# Reading an antibody interface with cellular retinoic acid-binding protein 1

The target is cellular retinoic acid-binding protein 1 from Clupeocephala: MVDAFCGTWKLVDSQNFDEYMKALGVGFATRQVGNVTKPTVVIEQDGDKVVLKTQSTFRNTEVSAKLGEEFDETTPDDRHVKSTFSMEGDTFVQVQKWDGKETKFVREIKDGKLVATVTFEGVQAVRIYEKA

The starting binder is an antibody Fv: VH: QVQLVQSGAEVKKPGASVKVSCKASGYDFTLHEVHWVRQAPGQGLEWMGWILPFGQLTNYAQKVQGRVTMTADTSTSTAYMDLRSLRSDDTAVYYCARQKPGLGLEVWGQGTTVTVSS VL: DIVMTQTPLSLSVTPGQPASISCKSSQSLVEGSGISRLYWYLQKPGQPPQLLIYEASRRFSGVPDRFSGSGSGTDFTLKISRVEAEDVGIYYCMQSLSTSNTFGQGTKVEIK

Predicted structure:
Amino acid sequence: MVDAFCGTWKLVDSQNFDEYMKALGVGFATRQVGNVTKPTVVIEQDGDKVVLKTQSTFRNTEVSAKLGEEFDETTPDDRHVKSTFSMEGDTFVQVQKWDGKETKFVREIKDGKLVATVTFEGVQAVRIYEKA
Amino acid sequence: QVQLVQSGAEVKKPGASVKVSCKASGYDFTLHEVHWVRQAPGQGLEWMGWILPFGQLTNYAQKVQGRVTMTADTSTSTAYMDLRSLRSDDTAVYYCARQKPGLGLEVWGQGTTVTVSS
Amino acid sequence: DIVMTQTPLSLSVTPGQPASISCKSSQSLVEGSGISRLYWYLQKPGQPPQLLIYEASRRFSGVPDRFSGSGSGTDFTLKISRVEAEDVGIYYCMQSLSTSNTFGQGTKVEIK
């Protein structure tokens, strides 16, 4: 259930994120900002929709969509993608598609922390958030 | 719609400075590198450097290091390239371009002709 | 800096005939994902450059399929299967792997 993911989550650890951004083609300067930015992720339910907000001094984004329904999203690095939220067992999954490419976010709760694993073209990063 | 609109043509004497502007619209200006590329008459493209408006981070090509300053005004979404101590071989068309992940320099300004002559 | 070398520097083509342009880099442009950060631009007379090919082999939106890019690592090729009058201009390869970008010298394509 998405309920377990609801809350305000602050980034506390990030592994291999520079290589993930590099694989996406993010420019060097923008990656340096991404490497030091510690965003807050807010996950909420609004009726049958999941609301996902990412808040930082660099950029704020917000999306709202039902599980299984494709929606338009502009990412912090300004890709214009088609996204889908889903639940796969106990994991909250997001797939973004653009330009014939795809990246996948697998979110899980481990020991009260939100662990996001992001994958693109075989390059994987892990970002860990604690409840604020 | 993403656009980069540059300032008009300039005629300068050797030893002077020029400041070319590049006004961005249709995207979040702070989040994307703006690159500057010049082209002397009859010559190829020469990369000059980039600026990231967020944090005013810059990187300059060795050939122009020490003579160029790139700045950005986030309140007007405008990037600037200031080239000092002009020489006749600085005569060129100066382009700004926005870097987009995966696509490189996808959107270019129309170019600004700078002529350096005595 | 990564040096980009194009050959030939000039190419005169009969309409409808193929054209091939080589671009070589002084070091590999492949990053950890296996993607080559090599780009091709066309500059038509009197215009700014426009993107043709990104990531060595992907055609940018609106680019005709007679344009194709190939290669990996240090050796790259742009091919035009049938050159048309609208294809005249100067073709540039560019690397975008490092903190600085560099262009090849350009290849001028003109019609006989």
């Amino acid at each position: 259930m998405v309920d377990a993911f609801c809350g305000t989550w602050k980034l506390v650890d990030s592994q291999n994120f520079d290589e993930y951004m590099k694989a996406l083609g993010v420019g060097f300067a923008t990656r340096q900002v991404g490497n030091v930015t510690k965003p807050t992720v807010v996950i909420e339910q609004d009726g049958d929709k999941v609301v996902l907000k990412t808040q930082s001094t660099f950029r704020n984004t917000e999306v709202s969509a039902k599980l299984g329904e494709e929606f338009d999203e502009t990412t912090p690095d300004d890709r214009h993608v088609k996204s889908t939220f889903s639940m796969e067992g106990d994991t909250f999954v997001q797939v973004q598609k653009w330009d014939g490419k795809e990246t996948k976010f697998v979110r899980e709760i481990k020991d009260g922390k939100l662990v996001a694993t992001v994958t693109f073209e075989g390059v994987q990063a892990v970002r860990i958030y604690e409840k604020a | 719609q993403v656009q980069l609109v540059q300032s008009g043509a300039e005629v300068k004497k050797p030893g002077a400075s020029v400041k070319v502007s590049c006004k961005a619209s249709g995207y979040d200006f702070t989040l994307h590198e703006v690159h500057w590329v010049r082209q002397a008459p009859g010559q190829g493209l020469e990369w000059m450097g980039w600026i990231l408006p967020f944090g005013q981070l810059t990187n300059y090509a060795q050939k122009v290091q020490g003579r160029v300053t790139m700045t950005a005004d986030t309140s007007t979404s405008t990037a600037y390239m200031d080239l000092r101590s002009l020489r006749s071989d600085d005569t060129a068309v100066y382009y700004c371009a926005r870097q987009k992940p995966g696509l490189g320099l996808e959107v270019w300004g129309q170019g600004t002709t700078v002529t350096v002559s005595s | 800096d990564i040096v980009m070398t194009q050959t030939p520097l000039s190419l005169s083509v009969t309409p409808g005939q193929p054209a091939s342009i080589s671009c070589k880099s002084s070091q590999s442009l492949v990053e950890g994902s296996g993607i080559s950060r090599l780009y091709w631009y066309l500059q038509k007379p009197g215009q700014p450059p426009q993107l043709l090919i990104y990531e060595a082999s992907r055609r940018f939106s609106g680019v005709p399929d007679r344009f194709s890019g190939s290669g990996s690592g240090t050796d790259f090729t742009l091919k035009i299967s049938r050159v048309e009058a609208e294809d005249v201009g100067i073709y540039y390869c560019m690397q975008s792997l490092s903190t600085s970008n560099t262009f090849g010298q350009g290849t001028k394509v003109e019609i006989k």

The site centres on a helix-turn-helix running from Lys22 to Val33, flanked by patches around Phe58, Asp78 and Lys101. Binder residues carry H: for heavy chain or L: for light chain, and target residues have no prefix. Numbering is sequential along each chain. All structures and binding effects here come from computation, not experiment.

## The flanks of the site

L:Glu55, in CDR-L2, forms a salt bridge with Lys101. What does L:Glu55→Gln do?

Result: Predicted affinity is far lower, and the antibody cannot be placed reliably. Glutamine keeps the shape but removes the charge, suggesting that the salt bridge matters.

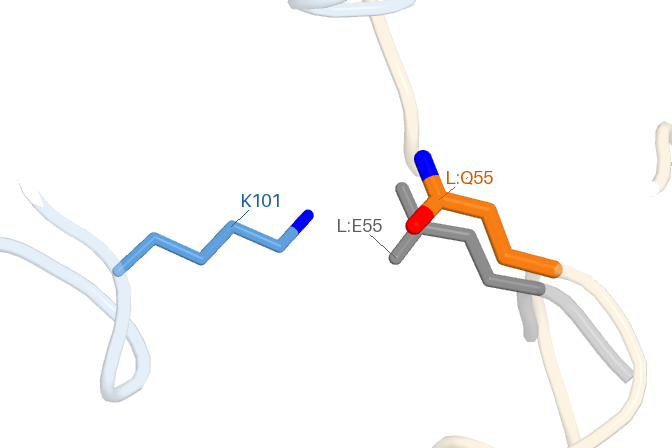
L:Glu55→Gln near Lys101, overlaid on the earlier pose, with the old side chain gray, the new one orange and target residues blue. These views use one predicted model apiece and draw its polar contacts as dashes; a bond that most other predictions lack is treated as absent in the text.

H:Leu31, in CDR-H1, rests against Phe58 and Arg59. How does H:Leu31→Tyr compare?

Result: It ranks higher and becomes the best design so far. Tyrosine keeps both contacts and adds a hydrogen bond to the Phe58 backbone, which probably outweighs the loss of one between L:Glu31 and Ala23.

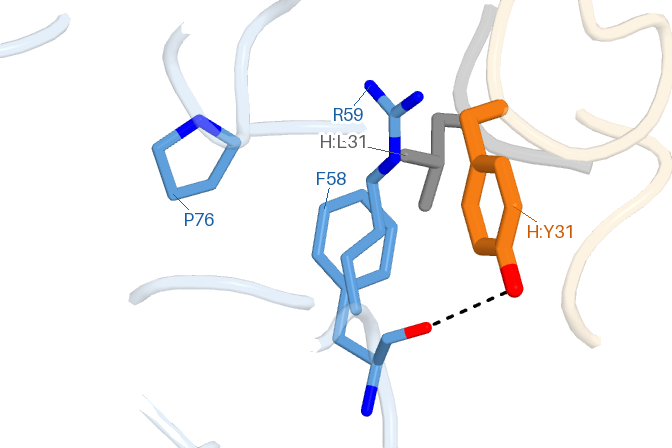
H:Leu31→Tyr beside Phe58, Arg59 and Pro76.

L:Arg58 now lies against Asp99, pairing with its charge and hydrogen-bonding to its backbone, but is also near the positive Lys101. What follows from L:Arg58→His?

Result: This design is inferior by the score. Histidine makes no lasting contact, and the framework residue L:Tyr54 also loses Asp99. Arginine's reach and charge seem worth any repulsion from Lys101.

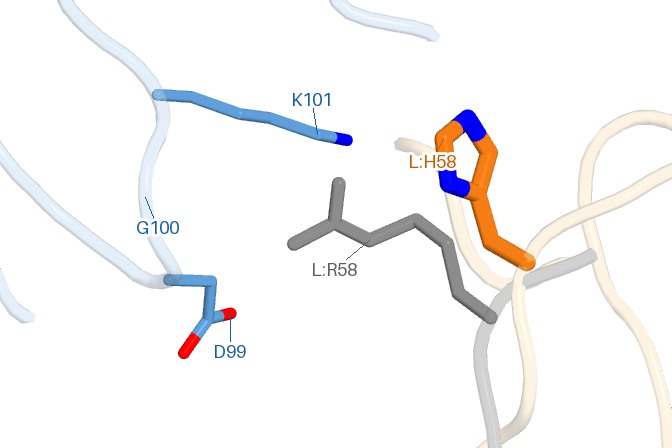
L:Arg58→His with Asp99, Gly100 and Lys101.

L:Glu31 touches Lys22, while L:Tyr54 lies against Asp99 and hydrogen-bonds to it. What about L:Glu31→Asp + L:Tyr54→Asn?

Result: The pair ranks far worse, with no dependable binding arrangement. The shorter side chains may not reach their partners, though neither can be blamed individually.

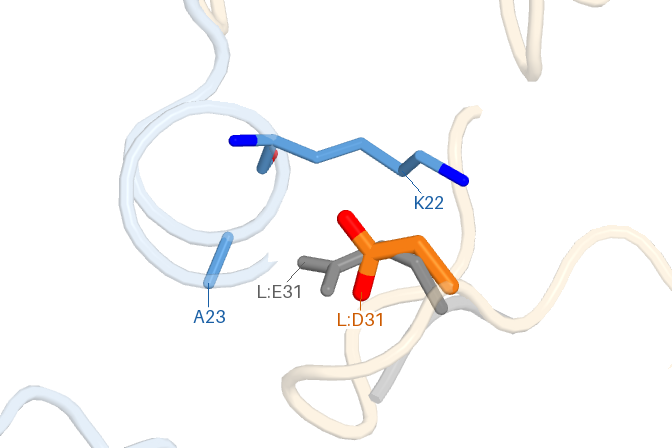
L:Glu31→Asp near Lys22 and Ala23, overlaid on the earlier pose.

H:Tyr31 contacts Phe58 and Arg59, and H:His32 hydrogen-bonds to Asp78. How does the site respond to the charges of H:Tyr31→Glu + H:His32→Lys?

Result: This is expected to be a much weaker binder. Salt bridges form from H:Glu31 to Arg59 and from H:Lys32 to Asp78. However, the lysine sits near the like-charged Arg59, the Phe58 backbone bond disappears, and H:Asp28 loses its own bridge to Arg59. The new pairs apparently cost more than they supply.

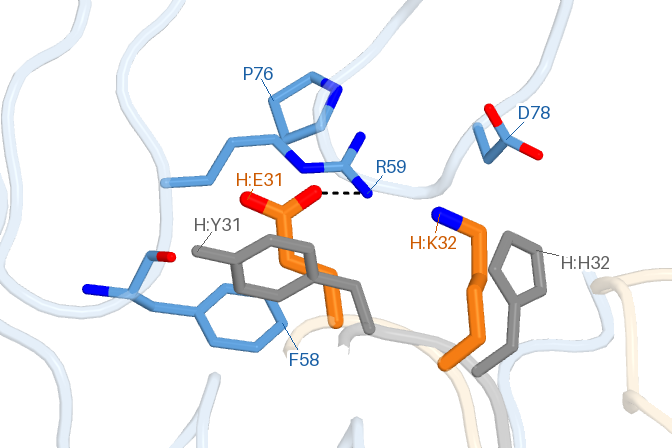
H:Tyr31→Glu + H:His32→Lys among Phe58, Arg59, Pro76 and Asp78.

H:Tyr31 offers both packing and a bond to the Phe58 backbone. Where does H:Tyr31→Arg leave the design?

Result: It ranks about the same, and tyrosine stays. Arginine reproduces the packing and the backbone bond, although the H:Asp28 salt bridge is lost. Those shared contacts may matter more than an aromatic ring.

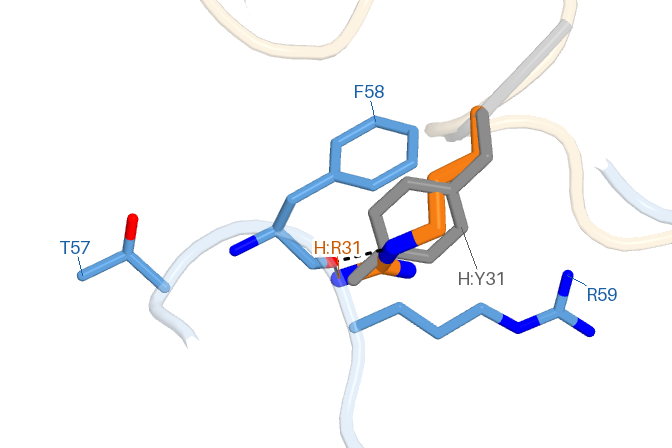
H:Tyr31→Arg beside Thr57, Phe58 and Arg59.

L:Ser33 sits against Ala23, and L:Arg58 holds Asp99. What happens with L:Ser33→Asp + L:Arg58→Gln?

Result: Predicted affinity is much lower, and the antibody's placement becomes uncertain. Losing the charge pair with Asp99 could contribute, as could putting an acid near Glu121.

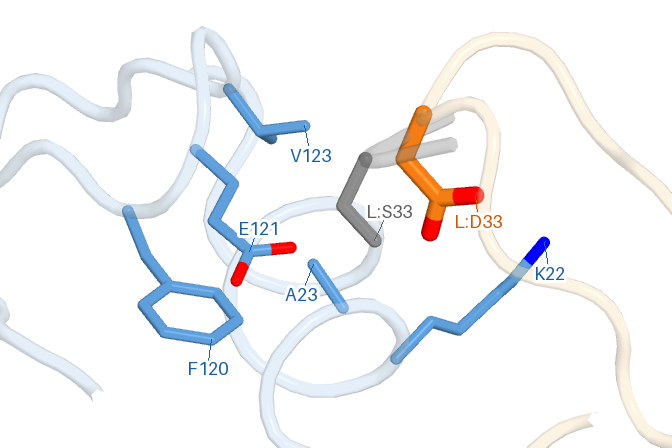
L:Ser33→Asp with Lys22, Ala23, Phe120, Glu121 and Val123.

## CDR-H3 and the surrounding loops

H:Pro101, in CDR-H3, touches Val26 in the turn between the helices. What is the effect of H:Pro101→Leu?

Result: The design ranks far lower and yields no convincing complex. Leucine may be too bulky for this spot, or may alter the loop's shape.

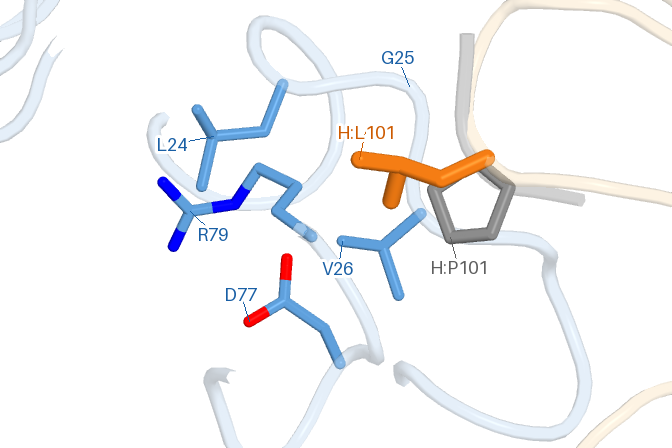
H:Pro101→Leu with Leu24, Gly25, Val26, Asp77 and Arg79.

Starting again with H:Pro101 on Val26 and L:Arg58 on Asp99, how does H:Pro101→His + L:Arg58→Asn fare?

Result: It is far inferior by the score, with no trustworthy model of binding. Histidine might crowd the turn, but the design also gives up the arginine, so the cause is ambiguous.

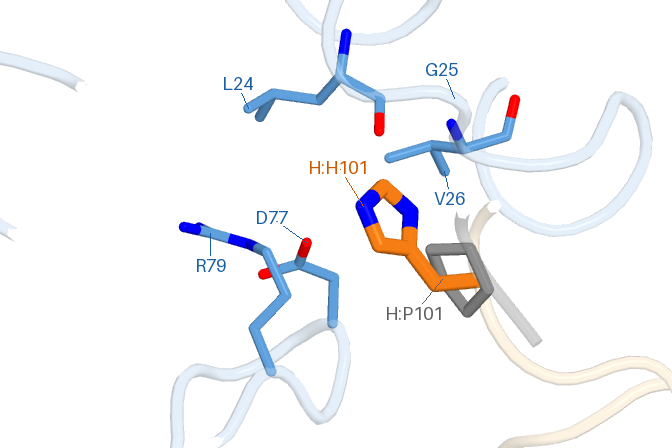
H:Pro101→His with Leu24, Gly25, Val26, Asp77 and Arg79.

H:Asp28, in CDR-H1, makes a salt bridge to Arg59. What comes of H:Asp28→Ser?

Result: Predicted affinity is essentially unchanged, and aspartate is retained. Serine hydrogen-bonds to Arg59, so a neutral polar partner appears sufficient here.

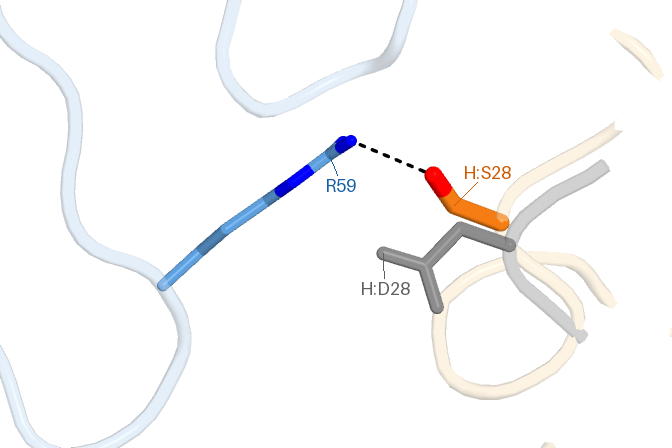
H:Asp28→Ser beside Arg59.

H:Pro101 meets Val26, whereas L:Ser98, in CDR-L3, has no persistent target contact. Where does H:Pro101→Thr + L:Ser98→Thr rank?

Result: It ranks far better, and both changes carry forward. H:Thr101 nestles against Leu24, Gly25, Val26 and Arg79, and hydrogen-bonds to both the side chain and backbone of Asp77. A compact residue with a hydroxyl seems to suit this partly polar niche. L:Thr98 still makes no steady contact, so the heavy-chain change is the likelier cause, though it is not tested alone.

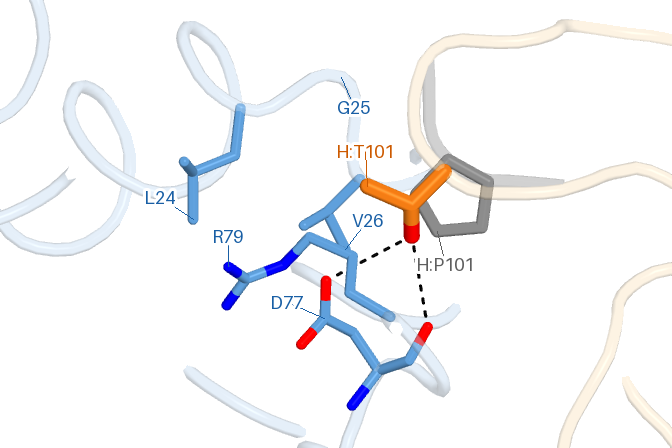
H:Pro101→Thr with Leu24, Gly25, Val26, Asp77 and Arg79.

H:Gln99 hydrogen-bonds to the Gly25 backbone, and H:Glu106 has no regular partner on the target. What does H:Gln99→Phe + H:Glu106→Asp bring?

Result: Predicted affinity is higher, making this the best design so far. Phenylalanine trades the hydrogen bond for packing against Gly27, where the lack of a side chain may let a ring approach closely. H:Asp106 does not engage the target, but an indirect contribution cannot be excluded.

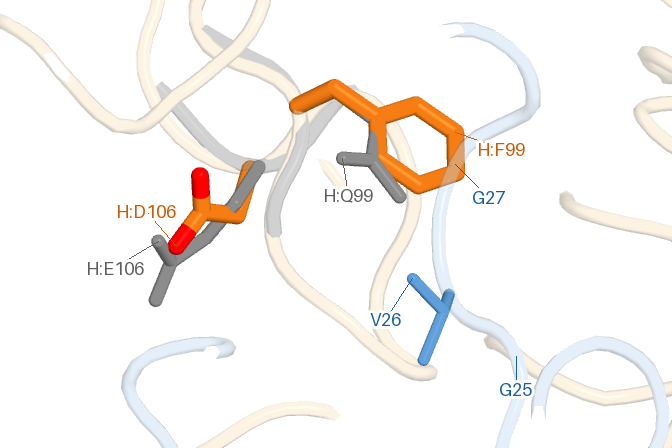
H:Gln99→Phe + H:Glu106→Asp with Gly25, Val26 and Gly27.

## The helix ends

H:Tyr31 bonds to the Phe58 backbone, and L:Arg37, in CDR-L1, to the backbone of Lys22 and Ala23. How does H:Tyr31→His + L:Arg37→Thr compare?

Result: The design is expected to be a weaker binder. Histidine preserves tyrosine's contacts, but threonine loses touch with the target, making the missing arginine the likelier explanation. Elsewhere, H:Thr101 loses its bond to the Asp77 side chain, and L:Tyr54 its packing against Asp99.

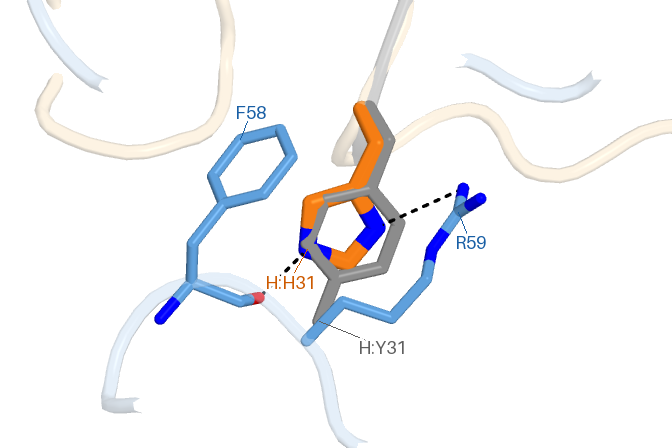
H:Tyr31→His beside Phe58 and Arg59.

H:Glu33 lies against Gly27 and Ala29 and hydrogen-bonds to the backbone of Phe28 and Ala29. What happens with H:Glu33→Asn?

Result: It ranks much lower. The antibody adopts a different pose, in which asparagine bonds to Asn60. A helix begins with exposed backbone NH groups, and glutamate probably caps them in a way that the shorter, neutral asparagine cannot.

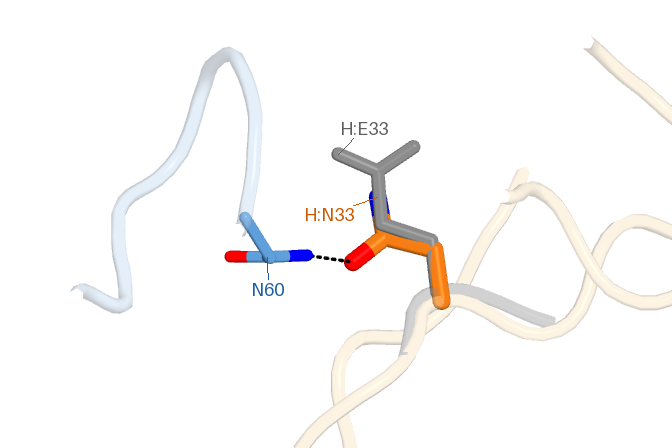
H:Glu33→Asn near Asn60, with the earlier binder overlaid on the new pose.

L:Glu31 rests on Lys22 and Ala23, whose backbone L:Arg37 holds. What about L:Glu31→Ile + L:Arg37→Gln?

Result: Predicted affinity is lower. Isoleucine keeps the packing, but glutamine only grazes Lys22. Contacts also vanish between L:Ser33 and Ala23, L:Ile35 and Phe120, and L:Tyr54 and Asp99, where packing is lost. The arginine may help seat the light chain, although the two changes are not separated.

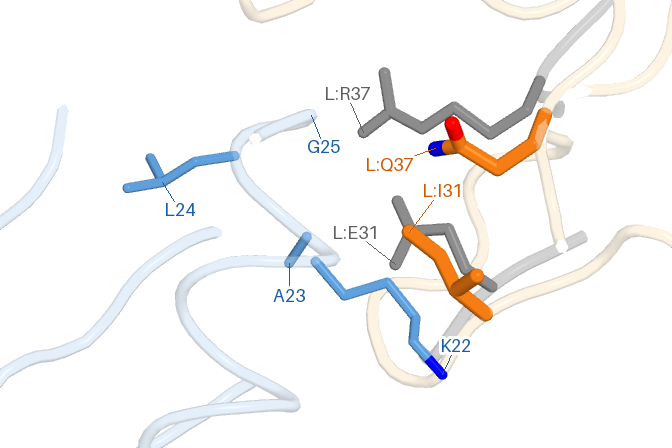
L:Glu31→Ile + L:Arg37→Gln with Lys22, Ala23, Leu24 and Gly25.

L:Arg37 donates its hydrogen bonds to Lys22 and Ala23 near the end of their helix. What does L:Arg37→Glu do alone?

Result: The design ranks far worse. Glutamate merely brushes Lys22 and Gly25, and L:Glu31 ends up near the like-charged Glu19. Exposed carbonyls at a helix end generally favor a positive donor, which would fit the loss of these bonds with threonine, glutamine and glutamate alike.

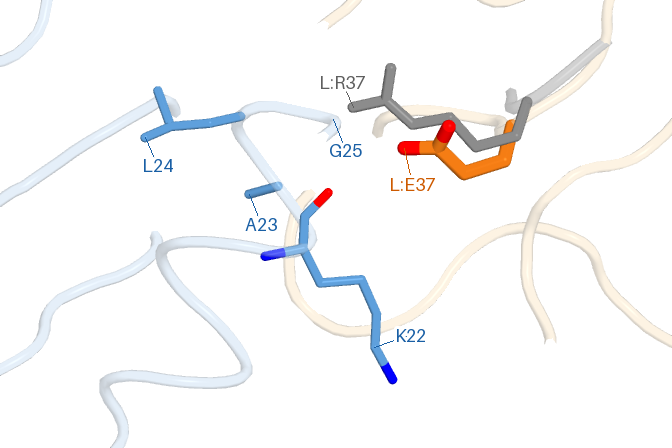
L:Arg37→Glu with Lys22, Ala23, Leu24 and Gly25.

## The whole interface

The best design overall carries H:Leu31→Tyr + H:Gln99→Phe + H:Pro101→Thr + H:Glu106→Asp + L:Ser98→Thr. It ranks far higher than the start, and its interface is predicted with confidence.

Its sequence is: VH: QVQLVQSGAEVKKPGASVKVSCKASGYDFTYHEVHWVRQAPGQGLEWMGWILPFGQLTNYAQKVQGRVTMTADTSTSTAYMDLRSLRSDDTAVYYCARFKTGLGLDVWGQGTTVTVSS VL: DIVMTQTPLSLSVTPGQPASISCKSSQSLVEGSGISRLYWYLQKPGQPPQLLIYEASRRFSGVPDRFSGSGSGTDFTLKISRVEAEDVGIYYCMQSLTTSNTFGQGTKVEIK

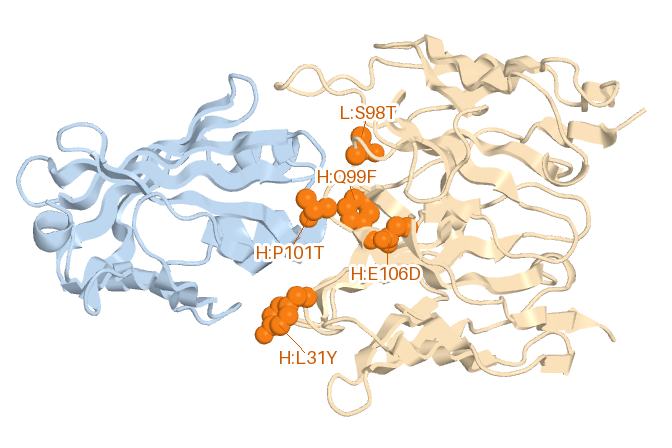
The final complex, with the target pale blue, the binder pale orange and side chains that differ from the start as orange spheres.

What does this target want from a binder? The predictions favor charges matched to its helix ends: arginine at L:37 for the backbone of Lys22 and Ala23, and glutamate at H:33 for that of Phe28 and Ala29. At the turn between them, they favor a compact, hydrogen-bonding threonine at H:101 and an aromatic ring at H:99, though each comes with a companion change.

On the flanks, they favor an acid at L:55 facing Lys101, arginine at L:58 facing Asp99, and a residue at H:31, such as tyrosine or arginine, that both packs against Phe58 and bonds to its backbone. H:28 accepts aspartate or serine.

The predictions argue against leucine at H:101, against neutralizing or reversing the charges at H:33, L:37, L:55 and L:58, and against adding salt bridges around Arg59 at the price of existing bonds and nearby repulsion.